# Editing a minibinder against a Sphingomonas DUF695 protein

The target was a DUF695 domain-containing protein from Sphingomonas.

Target sequence: MGPAGAEARRVSDGWTLAAREAEDGEYTVRTRAALPDPAERARYPVAMWITWPWGPIASEAEEDAIIDEMIRFENAVHEAATRGGWGMLVAVVTNGAGREWLWHAAHADEFVGEMRGALQGHPTYPFEVRAWDDPTWKAARELNPRAGMH

Starting binder sequence: MRIRLRLIREKDGDGKLIRILEIRLDLDELVDADKDDLSVDTDLDDDGVLLIRVEYKGQTIVEIEVEDVIDDDLSSSFDPDTHTLEIRVPVA

Predicted structure:
Amino acid sequence: MGPAGAEARRVSDGWTLAAREAEDGEYTVRTRAALPDPAERARYPVAMWITWPWGPIASEAEEDAIIDEMIRFENAVHEAATRGGWGMLVAVVTNGAGREWLWHAAHADEFVGEMRGALQGHPTYPFEVRAWDDPTWKAARELNPRAGMH
Amino acid sequence: MRIRLRLIREKDGDGKLIRILEIRLDLDELVDADKDDLSVDTDLDDDGVLLIRVEYKGQTIVEIEVEDVIDDDLSSSFDPDTHTLEIRVPVA
């Protein structure tokens, strides 16, 4: 079985959706169904954690508008990161406090600069960024233990 | 990525609360899509993992997994005005 069989299961093509429960409430998670291979993981040793709180929401229409902004943010950054090779979207967590994204990056400062460039022309979004070294992708494996059990 | 997720609590016919994972897929690239050319195929495995394949004219355009699914009796609908496919999945 040559490389042709591996082509049908590209990591970038699959996502897993789940509803989970933790001490502080329920959340949904969307994660890559399989982690990239070790060589690709090594290209992105920095975890970038982006958080975007809901804030006060008075109506279902306001909630939908915020979700649309989150999608525009996510799509813009994901497309730019993929094209430029500076980062990879790994997981998205949504809970009562807001939405959080886990990315992996080659370099934290590069990720922040490139992300802000990708968002030129967008409104100012109310997110915060945290970064730490995670060369073994521990955070991703904790969010999706099935993907991490290869 | 054109996936919207919501976790909804609903009452079934017996008044029991159940959880629904509402998945909305934005299929804007199919502006002239005929709904008769869209299909949603599912496969629920023994571990409670549901594989969802959305096909357009026989080609898979979306493939996703959902964990902790309790029933493969799911519903789907396509809104041609917004080009949005909604899939509702009962989860544990």

All structures and outcomes below were predicted by computer, and none was tested experimentally.

## Trial 1. Positions 5 and 66

Binder leucine 5 was changed to glutamine and valine 66 to isoleucine. Predicted binding was far weaker, so the starting design remained the template, the best design so far and the basis for the next edit.

Leu5 in strand 1 and Val66 in strand 5 had both rested against target Leu17, whereas the variant could not be placed reliably. A polar amide probably suited this hydrophobic patch poorly, although the larger isoleucine may also have crowded it.

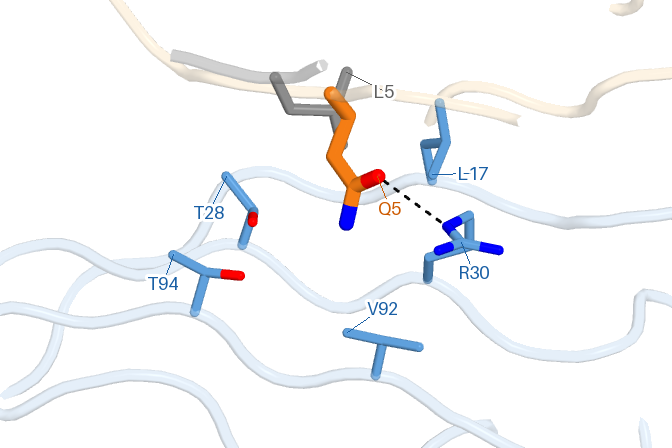
Leucine 5 to glutamine near target Leu17, Thr28 and Arg30, with the old side chain gray, the new one orange and target residues blue. Throughout, dashed lines are the polar contacts of just the one model drawn; the text counts only contacts that most of the models share.

## Trial 2. Positions 19 and 65

Changing binder arginine 19 to glutamine and glutamate 65 to arginine was predicted to weaken binding greatly, and neither edit was kept.

Arg19 in strand 2 had formed a salt bridge with target Glu26. Glu65 in strand 5 had hydrogen-bonded to target Thr16 and, backbone to backbone, to Trp15 and Leu17. No dependable complex emerged for the variant, so the removal of one charge could not be distinguished from the reversal of the other.

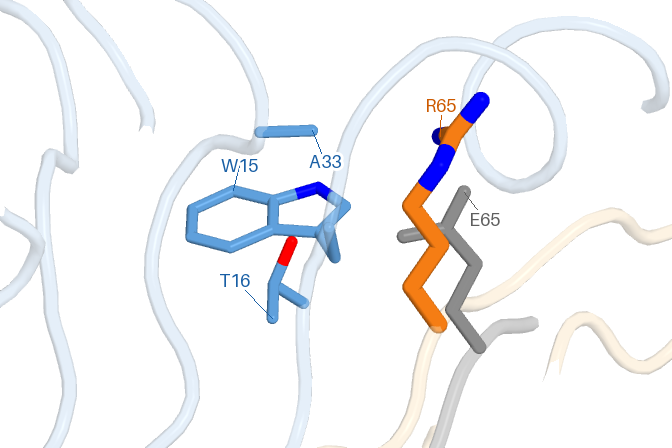
Glutamate 65 to arginine, with target Trp15, Thr16 and Ala33.

## Trial 3. Position 65

With binder glutamate 65 changed to tyrosine, the design came out ahead in the prediction and became the template.

Tyr65 preserved the backbone bonds to target Trp15 and Leu17. It gave up the hydrogen bond to target Thr16 but still lay against that residue, and also reached Ala33 and His150. The broad aromatic ring probably helped by covering more surface. Elsewhere, binder Ile3 met target Trp15, and binder Arg2 and Arg19 gained salt bridges to target Glu79 and Glu21, respectively.

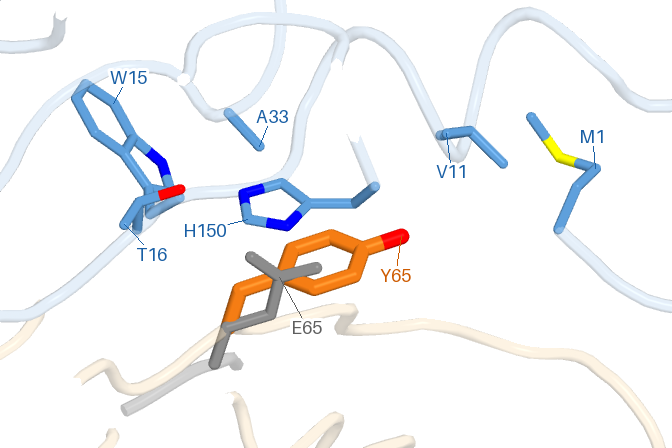
Glutamate 65 to tyrosine, with target Trp15, Thr16, Ala33 and His150.

## Trial 4. Position 63

Editing binder glutamate 63 to asparagine left predicted affinity about the same, and the template stood.

Glu63 in strand 5 had only grazed target Val11, Gly14 and Trp15, while Asn63 bonded to Trp15 backbone to backbone. Losses may have offset this gain: binder Ile3 left target Trp15, and binder Arg2 exchanged target Asn75 and Glu79 for Ile71.

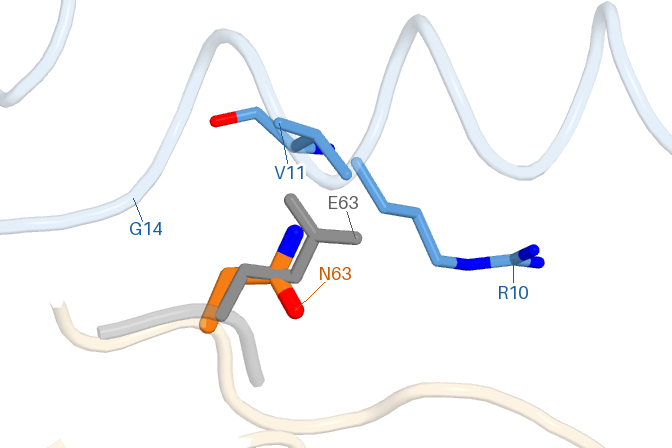
Glutamate 63 to asparagine, with target Arg10, Val11 and Gly14.

## Trial 5. Position 29

Binder glutamate 29 was changed to alanine. The variant came out level in the prediction and was set aside.

This loop glutamate had sat near the like charge of target Glu79, and alanine made no lasting contact. Any relief from repulsion may have been cancelled by the loss of the salt bridge between binder Arg2 and target Glu79.

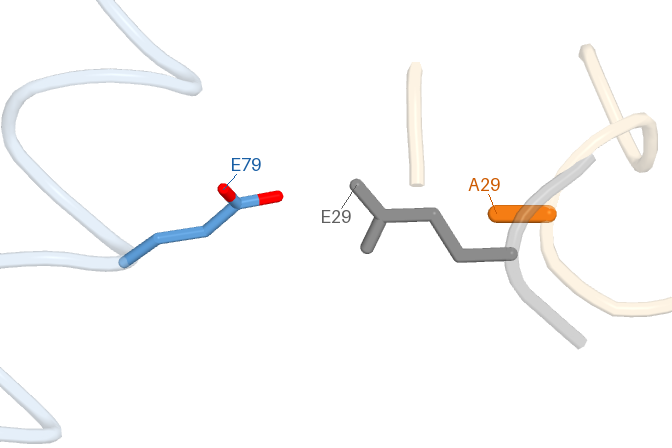
Glutamate 29 to alanine, with target Glu79.

## Trial 6. Position 67

When binder glutamate 67 was changed to arginine, predicted affinity was much lower, and the edit was discarded.

Both versions of this strand 5 residue touched target Thr16 and Ala18 and bonded to the Leu17 backbone. Arginine added a contact with target Pro145 but lost the salt bridge to Arg20. Replacing an attractive charge with a repulsive one was the likely cause, though binder Arg2 also shifted from target Glu79 to Ile71.

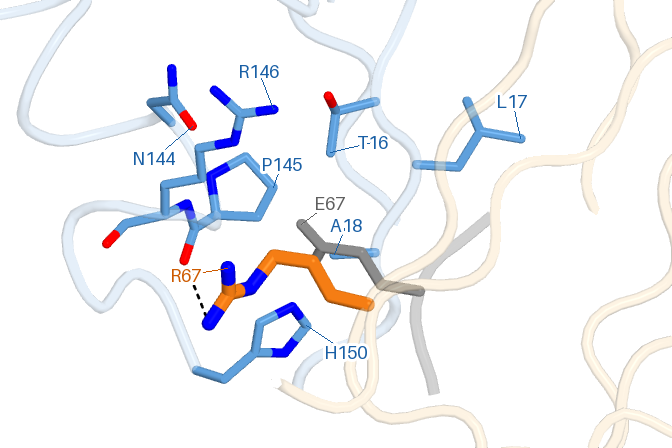
Glutamate 67 to arginine, with target Thr16, Leu17, Ala18 and Pro145.

## Trial 7. Positions 6 and 21

Binder arginine 6 was changed to asparagine and leucine 21 to arginine. The pair came out far behind in the prediction and was dropped.

Arg6 in strand 1, originally paired with target Glu60, had no stable partner in the template. Leu21 in strand 2 had brushed target Leu17 and Thr28. The variant's placement was uncertain. A charge beside the hydrophobic patch was a plausible cause, but neither edit was tested alone.

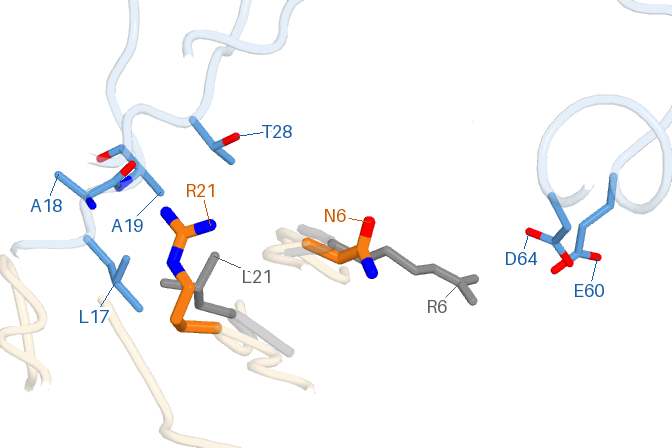
Leucine 21 to arginine and arginine 6 to asparagine, overlaid on the template's pose, with target Leu17, Thr28, Glu60 and Asp64.

## Trial 8. Positions 5 and 7

Changing binder leucine 5 to alanine and leucine 7 to alanine made predicted binding much weaker, so both strand 1 leucines stayed.

Ala5 still touched target Leu17 and added a backbone hydrogen bond to Thr28. Ala7 scarcely reached target Ala19 and Glu26, against which Leu7 had packed. Binder Val66 also lost target Leu17, and binder Arg2 lost target Glu79. Together, the methyl side chains probably left the interface underfilled.

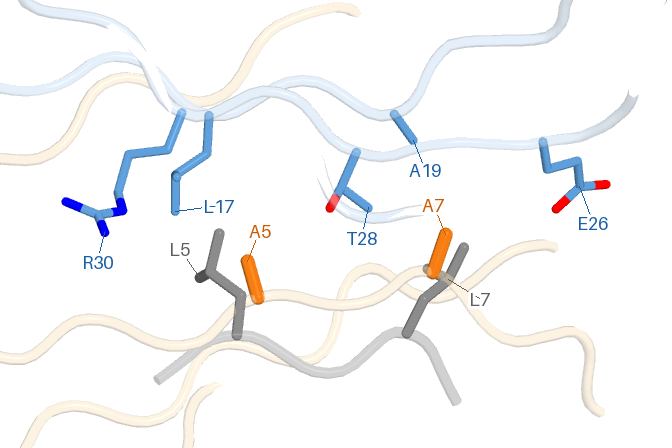
Leucine 5 to alanine and leucine 7 to alanine, with target Leu17, Ala19, Glu26 and Thr28.

## Trial 9. Positions 7 and 49

Binder leucine 7 was changed to isoleucine and valine 49 to leucine. Predicted affinity was higher, and both edits entered the template.

Ile7 retained target Ala19 and Glu26 and added Thr28. In strand 4, Leu49 settled against target His150, which valine had only skimmed. Binder Leu5 also reached target Thr28, and binder Arg9 paired with target Glu21. Reshaping these nonpolar side chains apparently improved the fit, though their separate contributions were unknown.

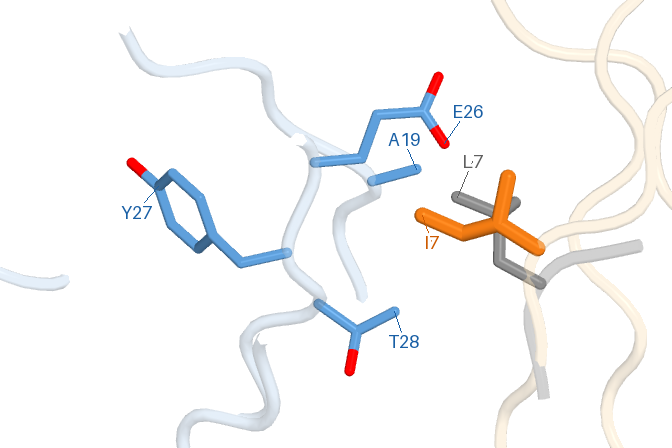
Leucine 7 to isoleucine, with target Ala19, Glu26, Tyr27 and Thr28.

## Trial 10. Position 2

The edit of binder arginine 2 to asparagine was predicted to strengthen binding and was carried forward.

At the start of strand 1, Asn2 kept the contact with Ile71 on a target helix and hydrogen-bonded to nearby Asn75. Binder Leu21 also closed onto target Leu17. The benefit could have come from the new contacts or from removing a long, flexible, charged side chain.

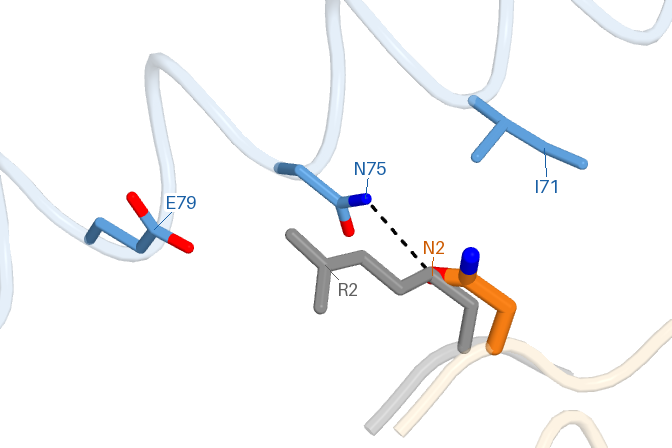
Arginine 2 to asparagine, with target Ile71, Asn75 and Glu79.

## Trial 11. Position 88

Changing binder arginine 88 to lysine made no appreciable difference to predicted binding, and the template was retained. Neither side chain engaged the target from strand 7, and the positive charge was conserved.

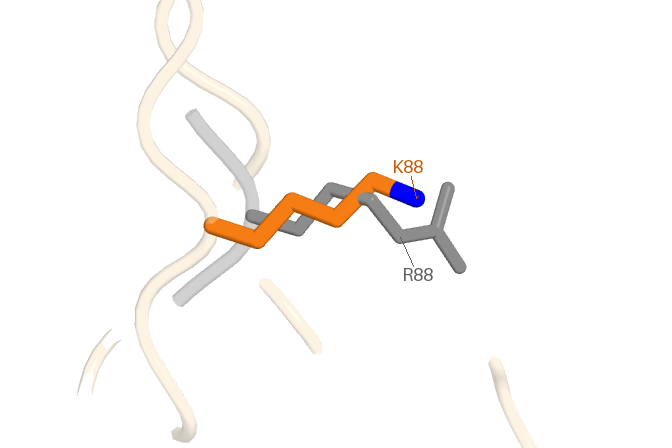
Arginine 88 to lysine, with no target residue close enough to draw.

## Trial 12. Position 62

With binder valine 62 changed to glutamate, predicted affinity held roughly steady, and the edit was not adopted.

Neither residue made a persistent target contact from strand 5. Elsewhere, binder Met1 gained contacts with target Trp15, Arg30 and Glu74, while binder Asn2, Ile3 and Leu21 lost theirs with target Ile71, Trp15 and Leu17, respectively. These shifts may have balanced out.

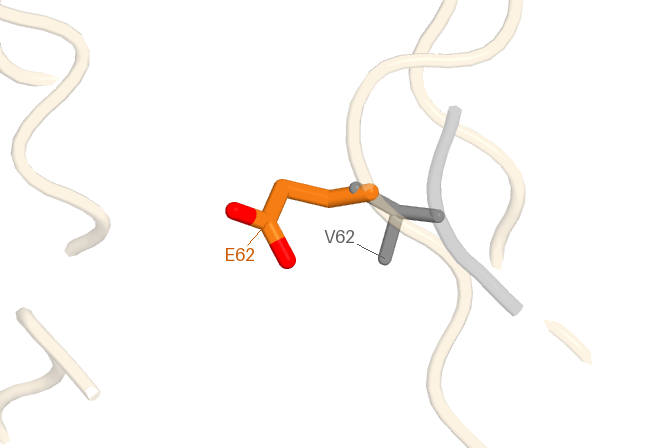
Valine 62 to glutamate, with no target residue near enough to show.

## Trial 13. Positions 59 and 67

Binder glutamine 59 was changed to valine and glutamate 67 to leucine. Predicted binding was weaker, so the template stood.

In strand 5, Val59 lost a glancing contact with target Arg9. Leu67 kept the backbone bond to target Leu17 and lay against Thr16, Ala18 and Arg146, but could not form the salt bridge to Arg20. Binder Asp68 took over that bridge, while binder Arg19 and Leu21 lost target Glu21 and Leu17, respectively. Asp68's compensation and leucine's neutrality might explain a milder setback than with arginine at 67, although the second edit complicated the comparison.

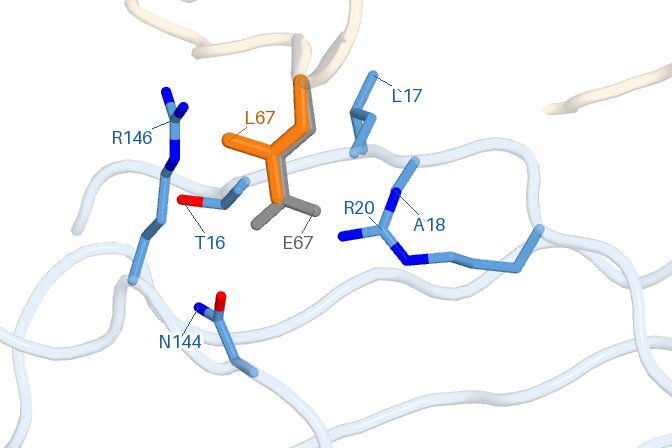
Glutamate 67 to leucine, with target Thr16, Ala18, Arg20 and Arg146.

## Trial 14. Position 66

Changing binder valine 66 to phenylalanine put the design far behind in the prediction, and valine was kept.

Val66 had fitted against target Leu17, but the variant had no convincing bound arrangement. The ring was probably too large for this space and may have disturbed the backbone bonds made by its binder neighbours, Tyr65 and Glu67.

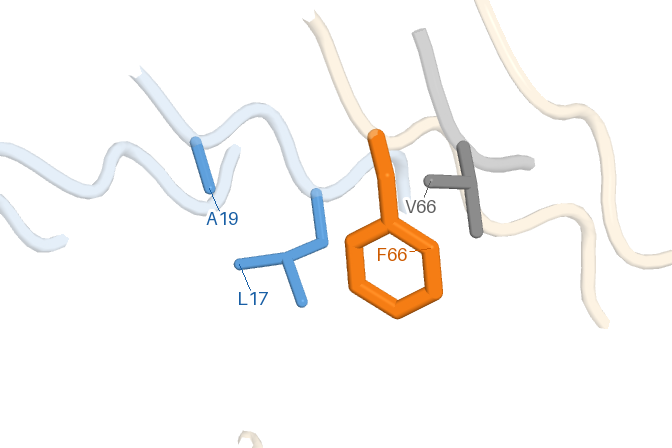
Valine 66 to phenylalanine, with target Leu17 and Ala19.

## Trial 15. Position 87

The edit of binder isoleucine 87 to leucine left predicted binding essentially unchanged and was not kept. Neither isomer held a target contact from strand 7. Binder Arg19 lost its salt bridge to target Glu21 at no evident cost.

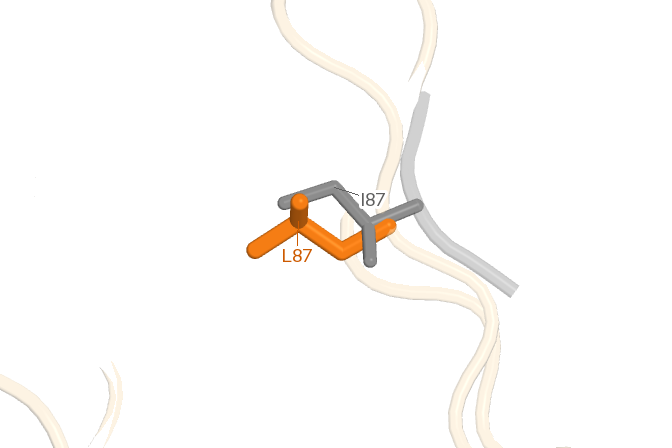
Isoleucine 87 to leucine, with no target residue within drawing range.

## Trial 16. Position 77

After binder serine 77 was changed to arginine, predicted affinity was similar, and the template stayed. This strand 6 position had no regular target partner before or after, which probably explained its tolerance of added size and charge.

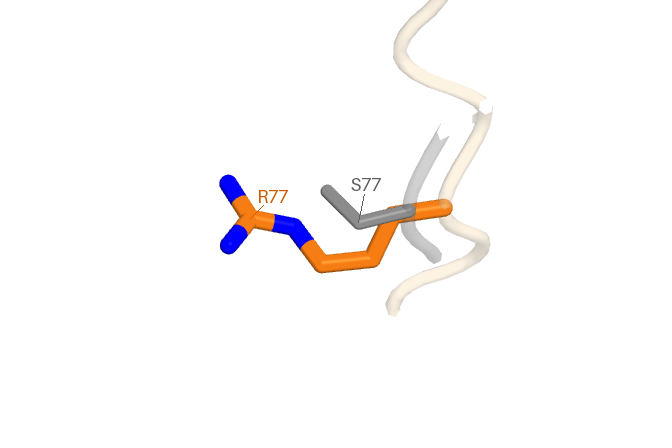
Serine 77 to arginine, with no target residue close enough to appear.

## Trial 17. Position 2

Binder asparagine 2 was changed to valine. The designs came out about even in the prediction, so asparagine remained.

Val2 still touched target Ile71 but lacked the hydrogen bond to Asn75, and binder Asp47 lost its backbone hydrogen bond to target Arg146. The Asn75 bond thus appeared dispensable, suggesting that the gain in trial 10 owed more to replacing arginine with a compact, neutral residue.

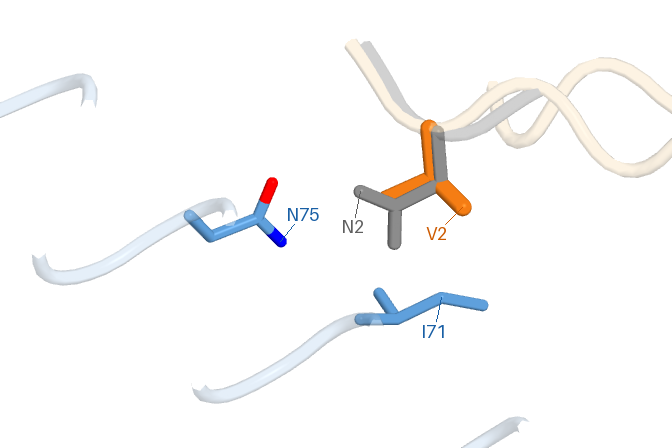
Asparagine 2 to valine, with target Ile71 and Asn75.

## Trial 18. Position 59

Changing binder glutamine 59 to asparagine had little effect on predicted binding, and the edit was left out.

The shorter amide lost the faint contact with target Arg9, and binder Arg19 again parted from target Glu21. This tolerance pointed to position 67 as the likelier cause of the decline in trial 13.

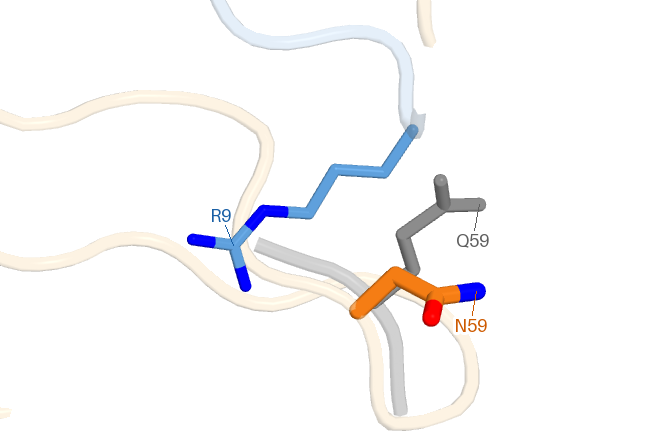
Glutamine 59 to asparagine, with target Arg9.

## The final design

The best design was the template from trial 10, with a confidently modelled interface and far stronger predicted binding than the start. It carried arginine 2 to asparagine, leucine 7 to isoleucine, valine 49 to leucine and glutamate 65 to tyrosine.

Final binder sequence: MNIRLRIIREKDGDGKLIRILEIRLDLDELVDADKDDLSVDTDLDDDGLLLIRVEYKGQTIVEIYVEDVIDDDLSSSFDPDTHTLEIRVPVA

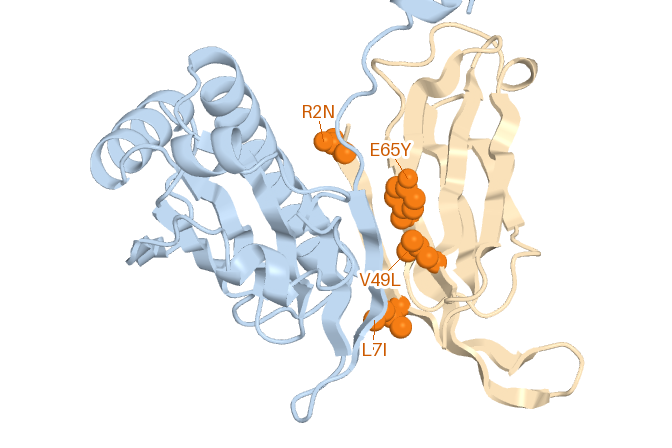
The final complex, with the target pale blue, the binder pale orange and side chains that differ from the start as orange spheres.

## What the target wants from a binder

The predictions favored a closely fitted aliphatic surface around target Leu17, supplied by binder Ile3, Leu5, Leu21, Ile23 and Val66, with Ile7 extending it toward target Ala19 and Thr28. Phenylalanine at 66 was strongly disfavored, as were paired edits that included glutamine at 5, arginine at 21 or alanines at 5 and 7.

Along binder strand 5, they favored backbone pairing with target Trp15 and Leu17, tyrosine at 65 to cover target Thr16 and Ala33, and glutamate at 67 opposite target Arg20. Arginine at 67 was an edit to avoid.

Around this core, the favored design paired binder Arg9 and Arg19 with target Glu21 and Glu26, binder Arg4 with target Asp68, and binder Asp68 with target Arg146, though none of these binder residues was edited alone. Binder position 2 did best with a compact, neutral side chain against target Ile71. The single edits tried at binder positions 29, 59, 62, 63, 77, 87 and 88 offered no predicted advantage.